# Tuning an antibody Fv against UPF0235 protein GCM10011489_01620

The target, from Mycobacteriales: MAKKNTPRQNTPNPGTPNESGSKESGIPETMTVTVKPGSRKGPLVETAPDGTVTVYVREPATEGRANKAVGEVIARHLGVPKSRVSLIGGATARIKRFRID

The starting heavy (HC) and light (LC) chains, each numbered sequentially: VH: DVQLQESGPSLVKPSQTLSLTCSVTGDSVGNDQWSWIRKFPGNRLEYMGYVAIDGRTSYNPSLKSRISITRDTSKNQYYLDLNSVTTEDTATYYCANDDFEYWGQGTLVTVSA VL: DIVLTQSPATLSVTPGNSVSLSCRASQSVIKFLHWYQQKSHESPRLLIKYASERASGIPSRFRGRGRGTRFRLSINSVETEDFGMYFCQQLLSDLTTFGGGTKLEIK

Backbone model:
């Protein structure tokens, strides 16, 4: 049974200002995250003081499974339905870009 | 390794549409984000836009009414269409992958009467 | 838009000497800053990813540093093949932007 280890979302994703795009307080339009796949720490979101976001998932990097899991972890972290979170870039990279609709 | 190659006309008349193709090998066009960039005379680089994994696009606002980026996953290609060109659109055009590690060789397009 | 200001515009150096190129962002880009080399008639060549990570095949004489709004590219013991244009690029925002470039030329 997965346990939620992520802290409450406190700040929007820094460096991604979009005046017309933020519809909800504290929910950014896009997020750039560093992904740690195959991690027993997952599911977990860590936000560093400088705004760097790391997402840990248990799923391996193969066949896109980590990417789907990261989207779901981001959605839970933000308190939005998973259908609002889409991978827009970095499918095979450790740094990935997501859109929150 | 990913390889990208631009193709299309080198000369386009003003008011016409500039259309370029980027052919991709070593990765699937449907599995990542893909970009177009241009370099003007005088070495200024301008990001033009991208097509995302989900097929949605994002465009530089300065080009938004004139630009279209599309893809064809069956041919493993993506495309740039720039409408109503002027001589100010004379540039070398590049395609690039999501983190900009791989670029095409570039194609010079001259817009001239 | 995040504006990247590169300085100096032109840098003249004798081969064998070391140089440092500056890129300043109008707002924090954290570490999402790439560096490129572009020689005449070539495509941009990625040198440094994410402020400090050398791209594949890039010689160790190229080093990137910085975070936030201030970034530098160092080239130790410049070689004759290093002359050309150098660009920084921020990748934090949805639409990436480039700096205006620094021309590295022989003194």
């Amino acid at each position: 049974m997965a346990k939620k280890n992520t802290p409450r979302q406190n700040t929007p994703n820094p460096g991604t200002p979009n005046e017309s795009g933020s519809k909800e307080s504290g929910i950014p339009e896009t997020m750039t995250v560093t992904v740690k796949p195959g991690s027993r720490k997952g599911p977990l979101v860590e936000t560093a003081p400088d705004g760097t976001v790391t997402v840990y998932v248990r799923e391996p990097a193969t066949e896109g499974r980590a990417n789907k899991a990261v989207g779901e972890v981001i959605a839970r972290h933000l308190g939005v339905p998973k259908s609002r979170v889409s991978l827009i870039g970095g499918a095979t990279a450790r740094i990935k870009r997501f859109r929150i609709d | 390794d990913v390889q990208l190659q631009e193709s299309g006309p080198s000369l386009v008349k003003p008011s016409q549409t500039l259309s370029l193709t980027c052919s991709v090998t070593g990765d699937s066009v449907g599995n990542d984000q893909w970009s177009w960039i241009r370099k003007f005379p005088g070495n200024r680089l301008e990001y033009m836009g991208y097509v995302a994994i989900d097929g949605r696009t994002s465009y530089n606002p300065s080009l938004k009414s004139r630009i279209s980026i599309t893809r064809d996953t069956s041919k493993n290609q993506y495309y740039l269409d720039l409408n109503s060109v002027t001589t100010e659109d004379t540039a070398t055009y590049y395609c690039a992958n999501d983190d900009f590690e791989y670029w095409g060789q570039g194609t010079l397009v001259t817009v001239s009467a | 838009d995040i504006v990247l200001t590169q300085s100096p515009a032109t840098l003249s150096v004798t081969p064998g000497n070391s140089v440092s190129l500056s890129c300043r962002a109008s707002q924090s880009v954290i570490k999402f800053l790439h560096w490129y080399q572009q020689k005449s008639h070539e495509s941009p060549r990625l040198l440094i990813k994410y402020a400090s990570e050398r791209a594949s095949g890039i010689p160790s004489r190229f080093r990137g540093r910085g975070r936030g709004t201030r970034f530098r590219l160092s080239i130790n013991s410049v070689e004759t093949e290093d002359f050309g244009m150098y660009f920084c690029q921020q990748l934090l925002s949805d639409l990436t932007t480039f700096g205006g470039g620094t021309k590295l030329e022989i003194k």

Every structure here is modeled, so read each effect on binding as a prediction rather than a measurement.

## Candidate 1: LC L92V

LC L92, in CDR-L3, only grazes target P14 and T32. The variant with the shorter valine is predicted to bind more weakly than the starting design, which remains the current lead. No reliable pose emerges, and such faint contacts don't explain the loss.

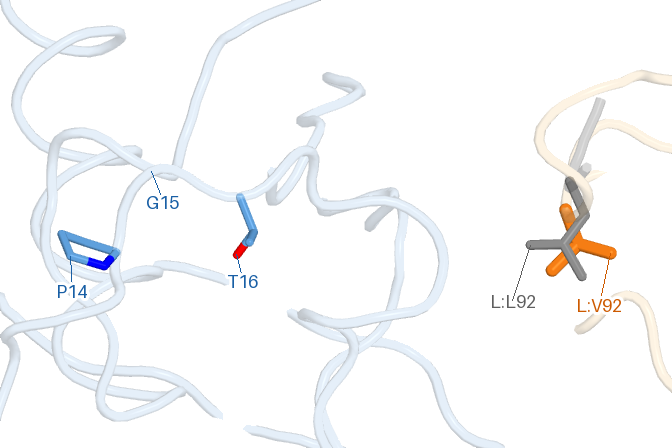
LC L92V near target P14, G15 and T16, with the old side chain gray, the new one orange and target residues blue. Here and below, any dashes link polar atoms that lie close in one sampled model; the text goes by what most predictions agree on, which may be fewer bonds.

## Candidate 2: HC D32K, HC Q33L, LC K31F, LC D94G

In CDR-H1, HC D32 hydrogen-bonds to the target's G90 and A91 backbone, and HC Q33 to target R97. LC K31 sits near like-charged target R94, while LC D94 holds R97 by a salt bridge and backbone hydrogen bond.

With these mutations in place, predicted binding improves, and all four carry forward. HC L33 packs against target I88 and G89, and LC F31 against I95, while HC K32 and LC G94 barely make contact. Added nonpolar packing and reduced repulsion may outweigh the lost polar bonds.

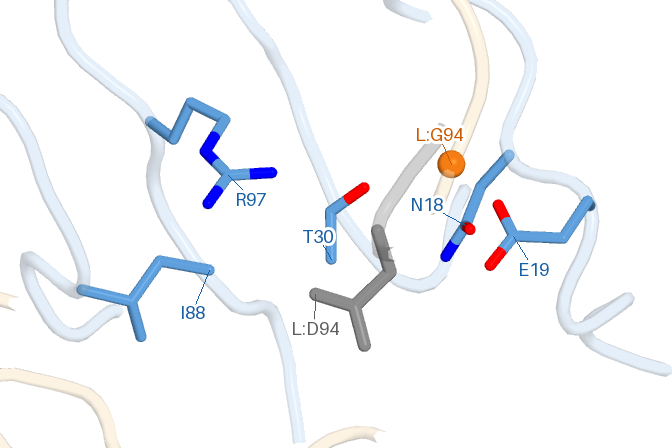
LC D94G with target N18, E19, T30, I88 and R97.

## Candidate 3: LC F32Y

LC F32, in CDR-L1, rests on target T32 and I95. After the change to tyrosine, the modeled grip is about as tight, so the current lead stays. The ring keeps the same partners, and its hydroxyl appears to add little here.

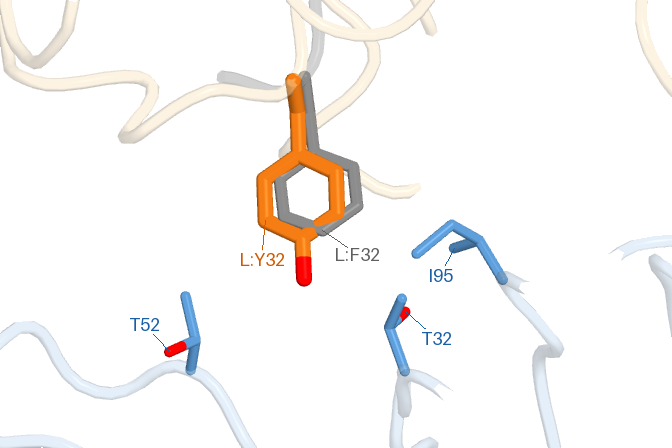
LC F32Y with target T32, T52 and I95.

## Candidate 4: HC N31I, L33F, I53L, D54W

HC N31 brushes target A91, and HC L33 covers I88 and G89. In CDR-H2, HC I53 lies along target L87 to G89, hydrogen-bonding backbone to backbone with I88, and HC D54 pairs with R99.

The predicted effect is to weaken binding sharply, leaving no dependable pose. Crowding or the lost salt bridge could be responsible.

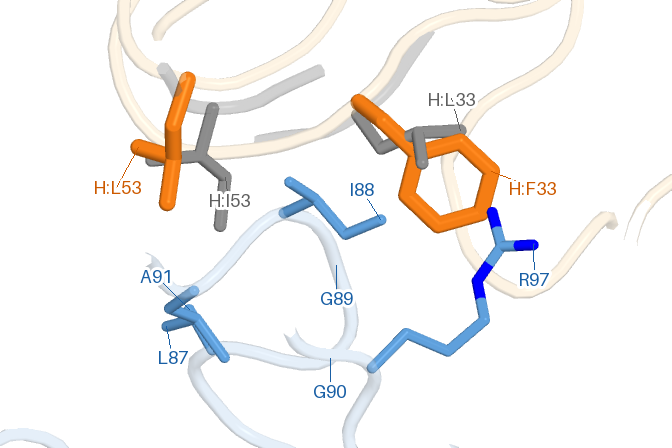
HC I53L and L33F laid onto the earlier pose, with target L87 to A91 and R97.

## Candidate 5: HC L33N

This changes only HC L33, which lies against target I88 and G89. The variant is predicted to bind far less strongly, and the model cannot place it confidently. A short polar amide seems a poor partner for isoleucine, although the start's longer glutamine was tolerated.

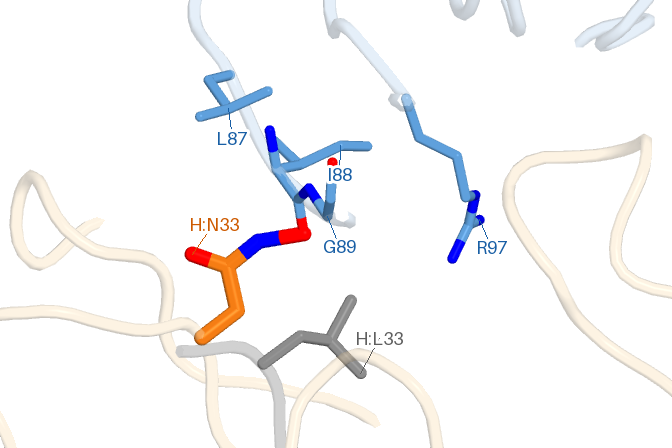
HC L33N with target L87, I88, G89 and R97.

## Candidate 6: HC I53R

HC I53 hugs the target's L87 to G89 strand. With arginine there, the binder is expected to bind far more weakly than the current lead. No convincing pose remains, plausibly because a long, charged side chain fits badly on this nonpolar patch.

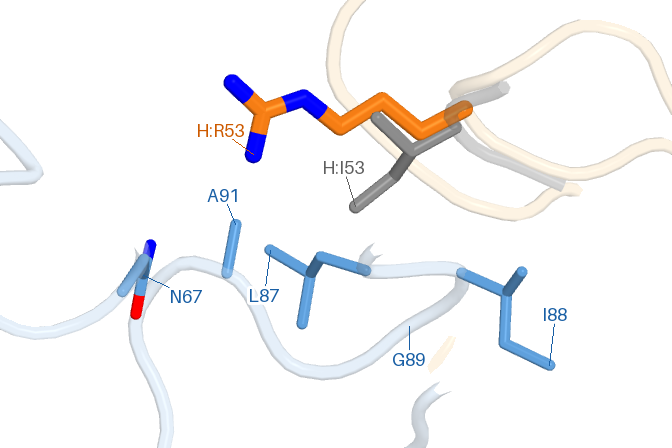
HC I53R laid onto the earlier pose, with target N67, L87, I88, G89 and A91.

## Candidate 7: HC I53V, HC D54S, LC F32R, LC S93V

HC I53 contacts that same strand, HC D54 pairs with target R99, and LC F32 covers T32 and I95. LC S93 has no steady partner.

With these mutations, the modeled engagement is much worse. The binder docks differently, with HC V53 against target K41, L44, E46 and Y56. Disturbing both chains' contacts may undo the original fit.

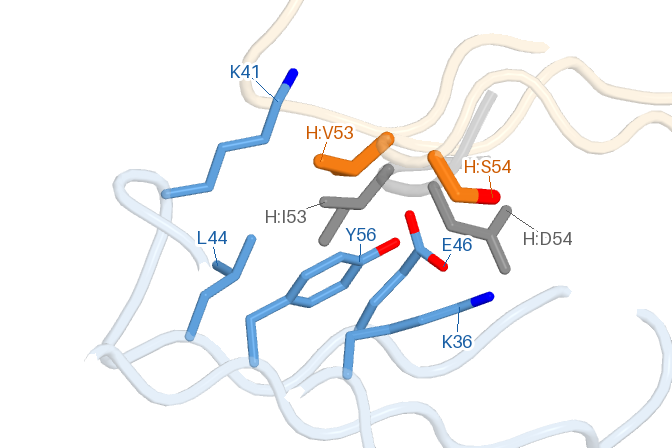
HC I53V and D54S, with the old binder laid onto the new pose, near target K36, K41, L44, E46 and Y56.

## Candidate 8: LC Y50M

LC Y50, in CDR-L2, leans on target I95. After the swap to methionine, the binder is predicted to hold on more loosely. Methionine still reaches I95, but LC F31 leaves it for target T52. The rigid ring may help organize this cluster.

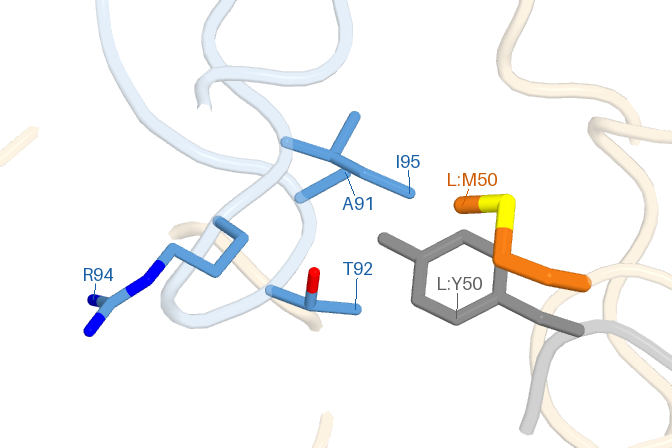
LC Y50M with target A91, T92, R94 and I95.

## Candidate 9: HC R56Y

HC R56 packs against target R99 despite their like charges, and forms a salt bridge with D101. Tyrosine weakens computed binding. It keeps the R99 packing but loses the bridge, which apparently outweighs any relief from repulsion.

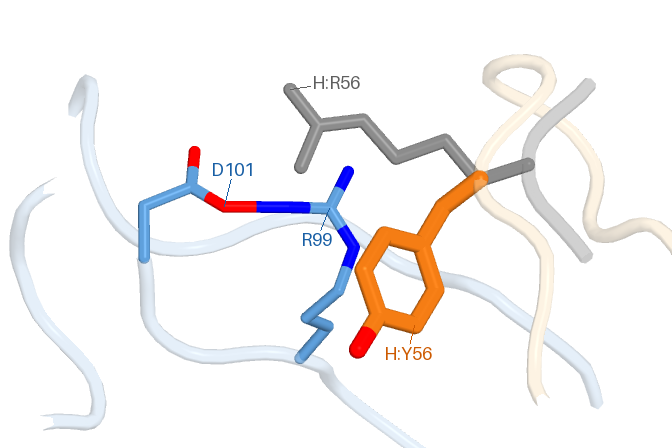
HC R56Y with target R99 and D101.

## Candidate 10: LC L92I

In the current lead, LC L92 just skims target T32. The isoleucine variant is expected to bind about as strongly and is not kept. The new side chain finds no steady contact, though there was little to lose.

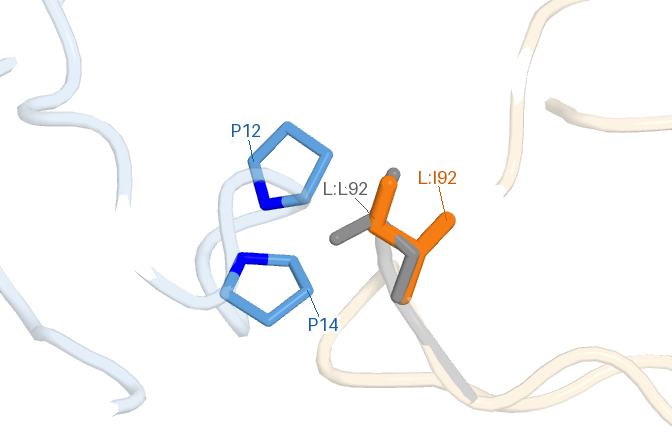
LC L92I, with the old binder laid onto the new pose, near target P12 and P14.

## Candidate 11: HC N31S, HC D99G, LC F32Y, LC G94D

HC N31 grazes target A91, HC D99 has no steady partner, LC F32 rests on T32 and I95, and LC G94 brushes R97.

This binder is predicted to bind more strongly and becomes the current lead. The pose shifts, and LC D94 regains its salt bridge and backbone hydrogen bond with target R97. That is a plausible contributor, though no candidate tests it alone.

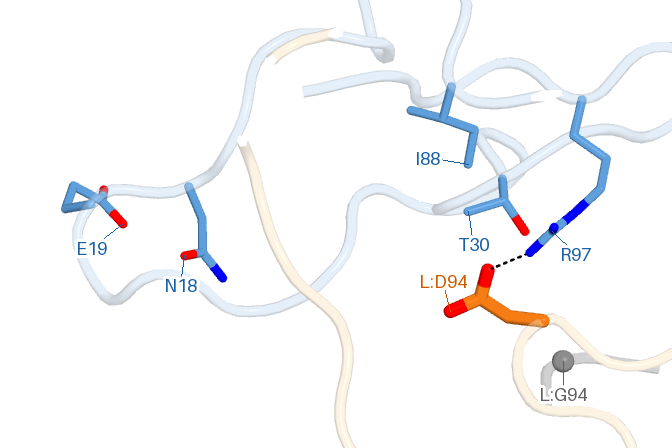
LC G94D with target N18, E19, T30, I88 and R97.

## Candidate 12: LC I30G

LC I30, in CDR-L1, now only skirts target D50, G51 and T52. With glycine in place, the target is engaged better in the model, and the mutation is kept.

The pose shifts again. LC S28 hydrogen-bonds to the target's D50 backbone, and LC Y32 to both the side chain and backbone of T34. Removing bulk or adding flexibility probably lets these neighbors settle in.

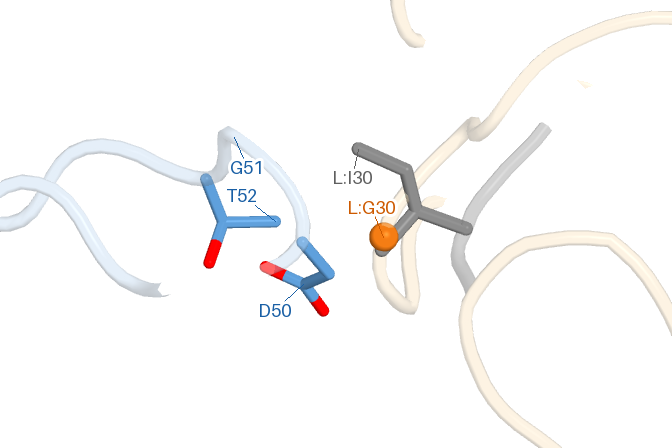
LC I30G with target D50, G51 and T52.

## Candidate 13: HC S31T, HC R56T, HC D98H, LC L92Q

HC S31 brushes target A91, and HC R56 contacts R99 and D101. HC D98, in CDR-H3, packs against target G89 and hydrogen-bonds to the G90 backbone. LC L92's backbone now bonds to target T32.

After these changes, the predicted hold is far looser, with no reliable pose. Losing the D101 bridge may contribute, as in candidate 9.

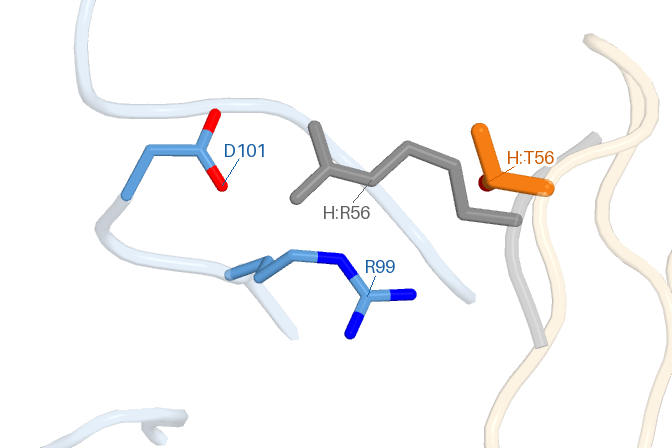
HC R56T laid onto the earlier pose, with target R99 and D101.

## Candidate 14: HC S58Y, HC D98W, LC F31K, LC D94S

HC S58 has no steady contact, while HC D98 meets target G89 and G90. LC F31 spans target T34, T52 and I95, and LC D94 touches T30 and pairs with R97.

Together the mutations greatly weaken computed binding, and no trustworthy pose results. Several contacts are at stake, so no single cause stands out.

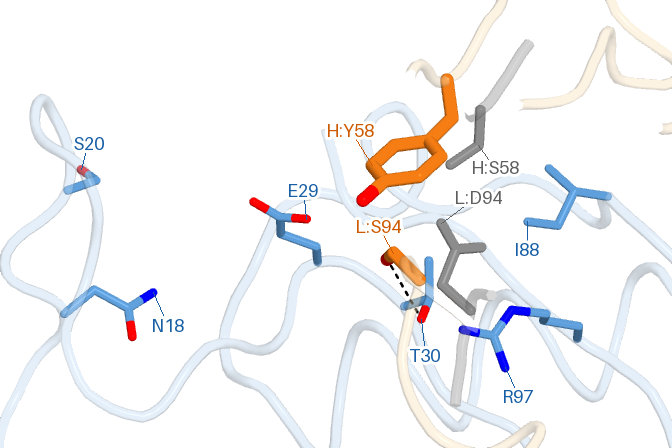
LC D94S and HC S58Y with target N18, S20, E29, T30, I88 and R97.

## Candidate 15: HC L33A, HC I53L, LC S93D, LC D94S

HC L33 and I53 flank target I88, with I53 also reaching A91. LC S93 grazes target R97, which LC D94 pairs with.

The variant is predicted to bind less strongly than the current lead. HC A33 barely reaches the strand, and HC L53 lacks the backbone bond to target I88. LC S94 still touches R97, but LC D93 does not take over the salt bridge. These losses likely add up.

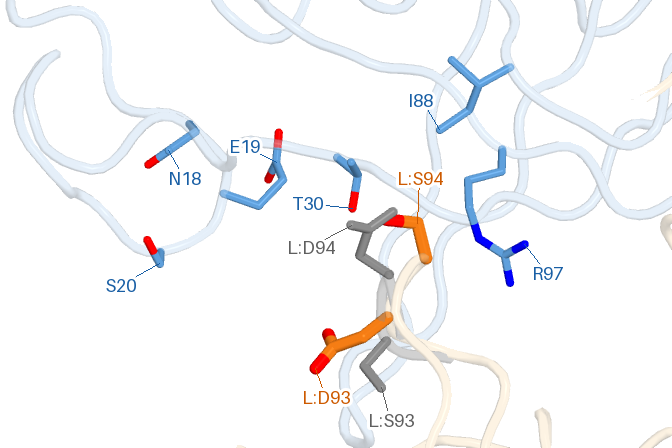
LC D94S and S93D with target N18, E19, S20, T30, I88 and R97.

## Candidate 16: HC L33N, LC Y32V, LC Y50F, LC E53Q

HC L33 covers target I88 and G89. LC Y32 and Y50 meet target I95, with Y32 also bonding to T34, and LC E53 pairs with target R94.

This binder is expected to bind far more weakly and has no credible pose. HC L33N was very costly alone, so the LC mutations are hard to judge.

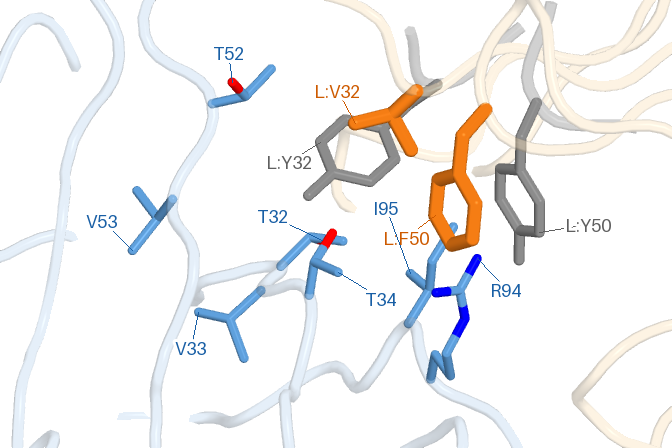
LC Y32V and Y50F with target T32, V33, T34, T52, V53, R94 and I95.

## What this target wants

The best design is candidate 12, predicted with a confident interface to bind far better than the start. It carries HC N31S, D32K, Q33L and D99G, plus LC I30G, K31F and F32Y.

Its sequence: VH: DVQLQESGPSLVKPSQTLSLTCSVTGDSVGSKLWSWIRKFPGNRLEYMGYVAIDGRTSYNPSLKSRISITRDTSKNQYYLDLNSVTTEDTATYYCANDGFEYWGQGTLVTVSA VL: DIVLTQSPATLSVTPGNSVSLSCRASQSVGFYLHWYQQKSHESPRLLIKYASERASGIPSRFRGRGRGTRFRLSINSVETEDFGMYFCQQLLSDLTTFGGGTKLEIK

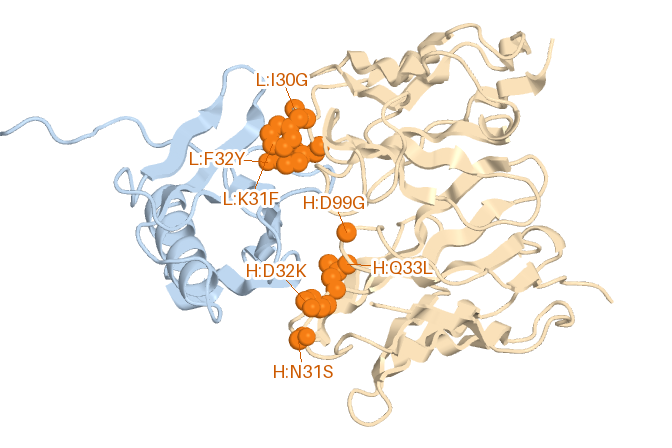
The final complex, with the target pale blue, the binder pale orange and side chains that differ from the start as orange spheres.

The predictions favor covering two nonpolar patches. The target's L87 to G89 strand suits aliphatic side chains, HC L33 and I53, with HC D98 bonding to the G90 backbone alongside. Target I95 suits the aromatic rings of LC F31, Y32 and Y50. Glycine at LC 30 appears to help LC Y32 reach target T34.

Around these patches, the models favor complementary charges: HC R56 for target D101, HC D54 for R99, LC D94 for R97, LC E53 for R94 and framework LC R67 for D50. Only HC R56 is tested alone.

The predictions argue against asparagine at HC 33, arginine at HC 53, tyrosine at HC 56, methionine at LC 50 and valine at LC 92. Replacing HC D98 also looks risky, though it only ever changes alongside other residues.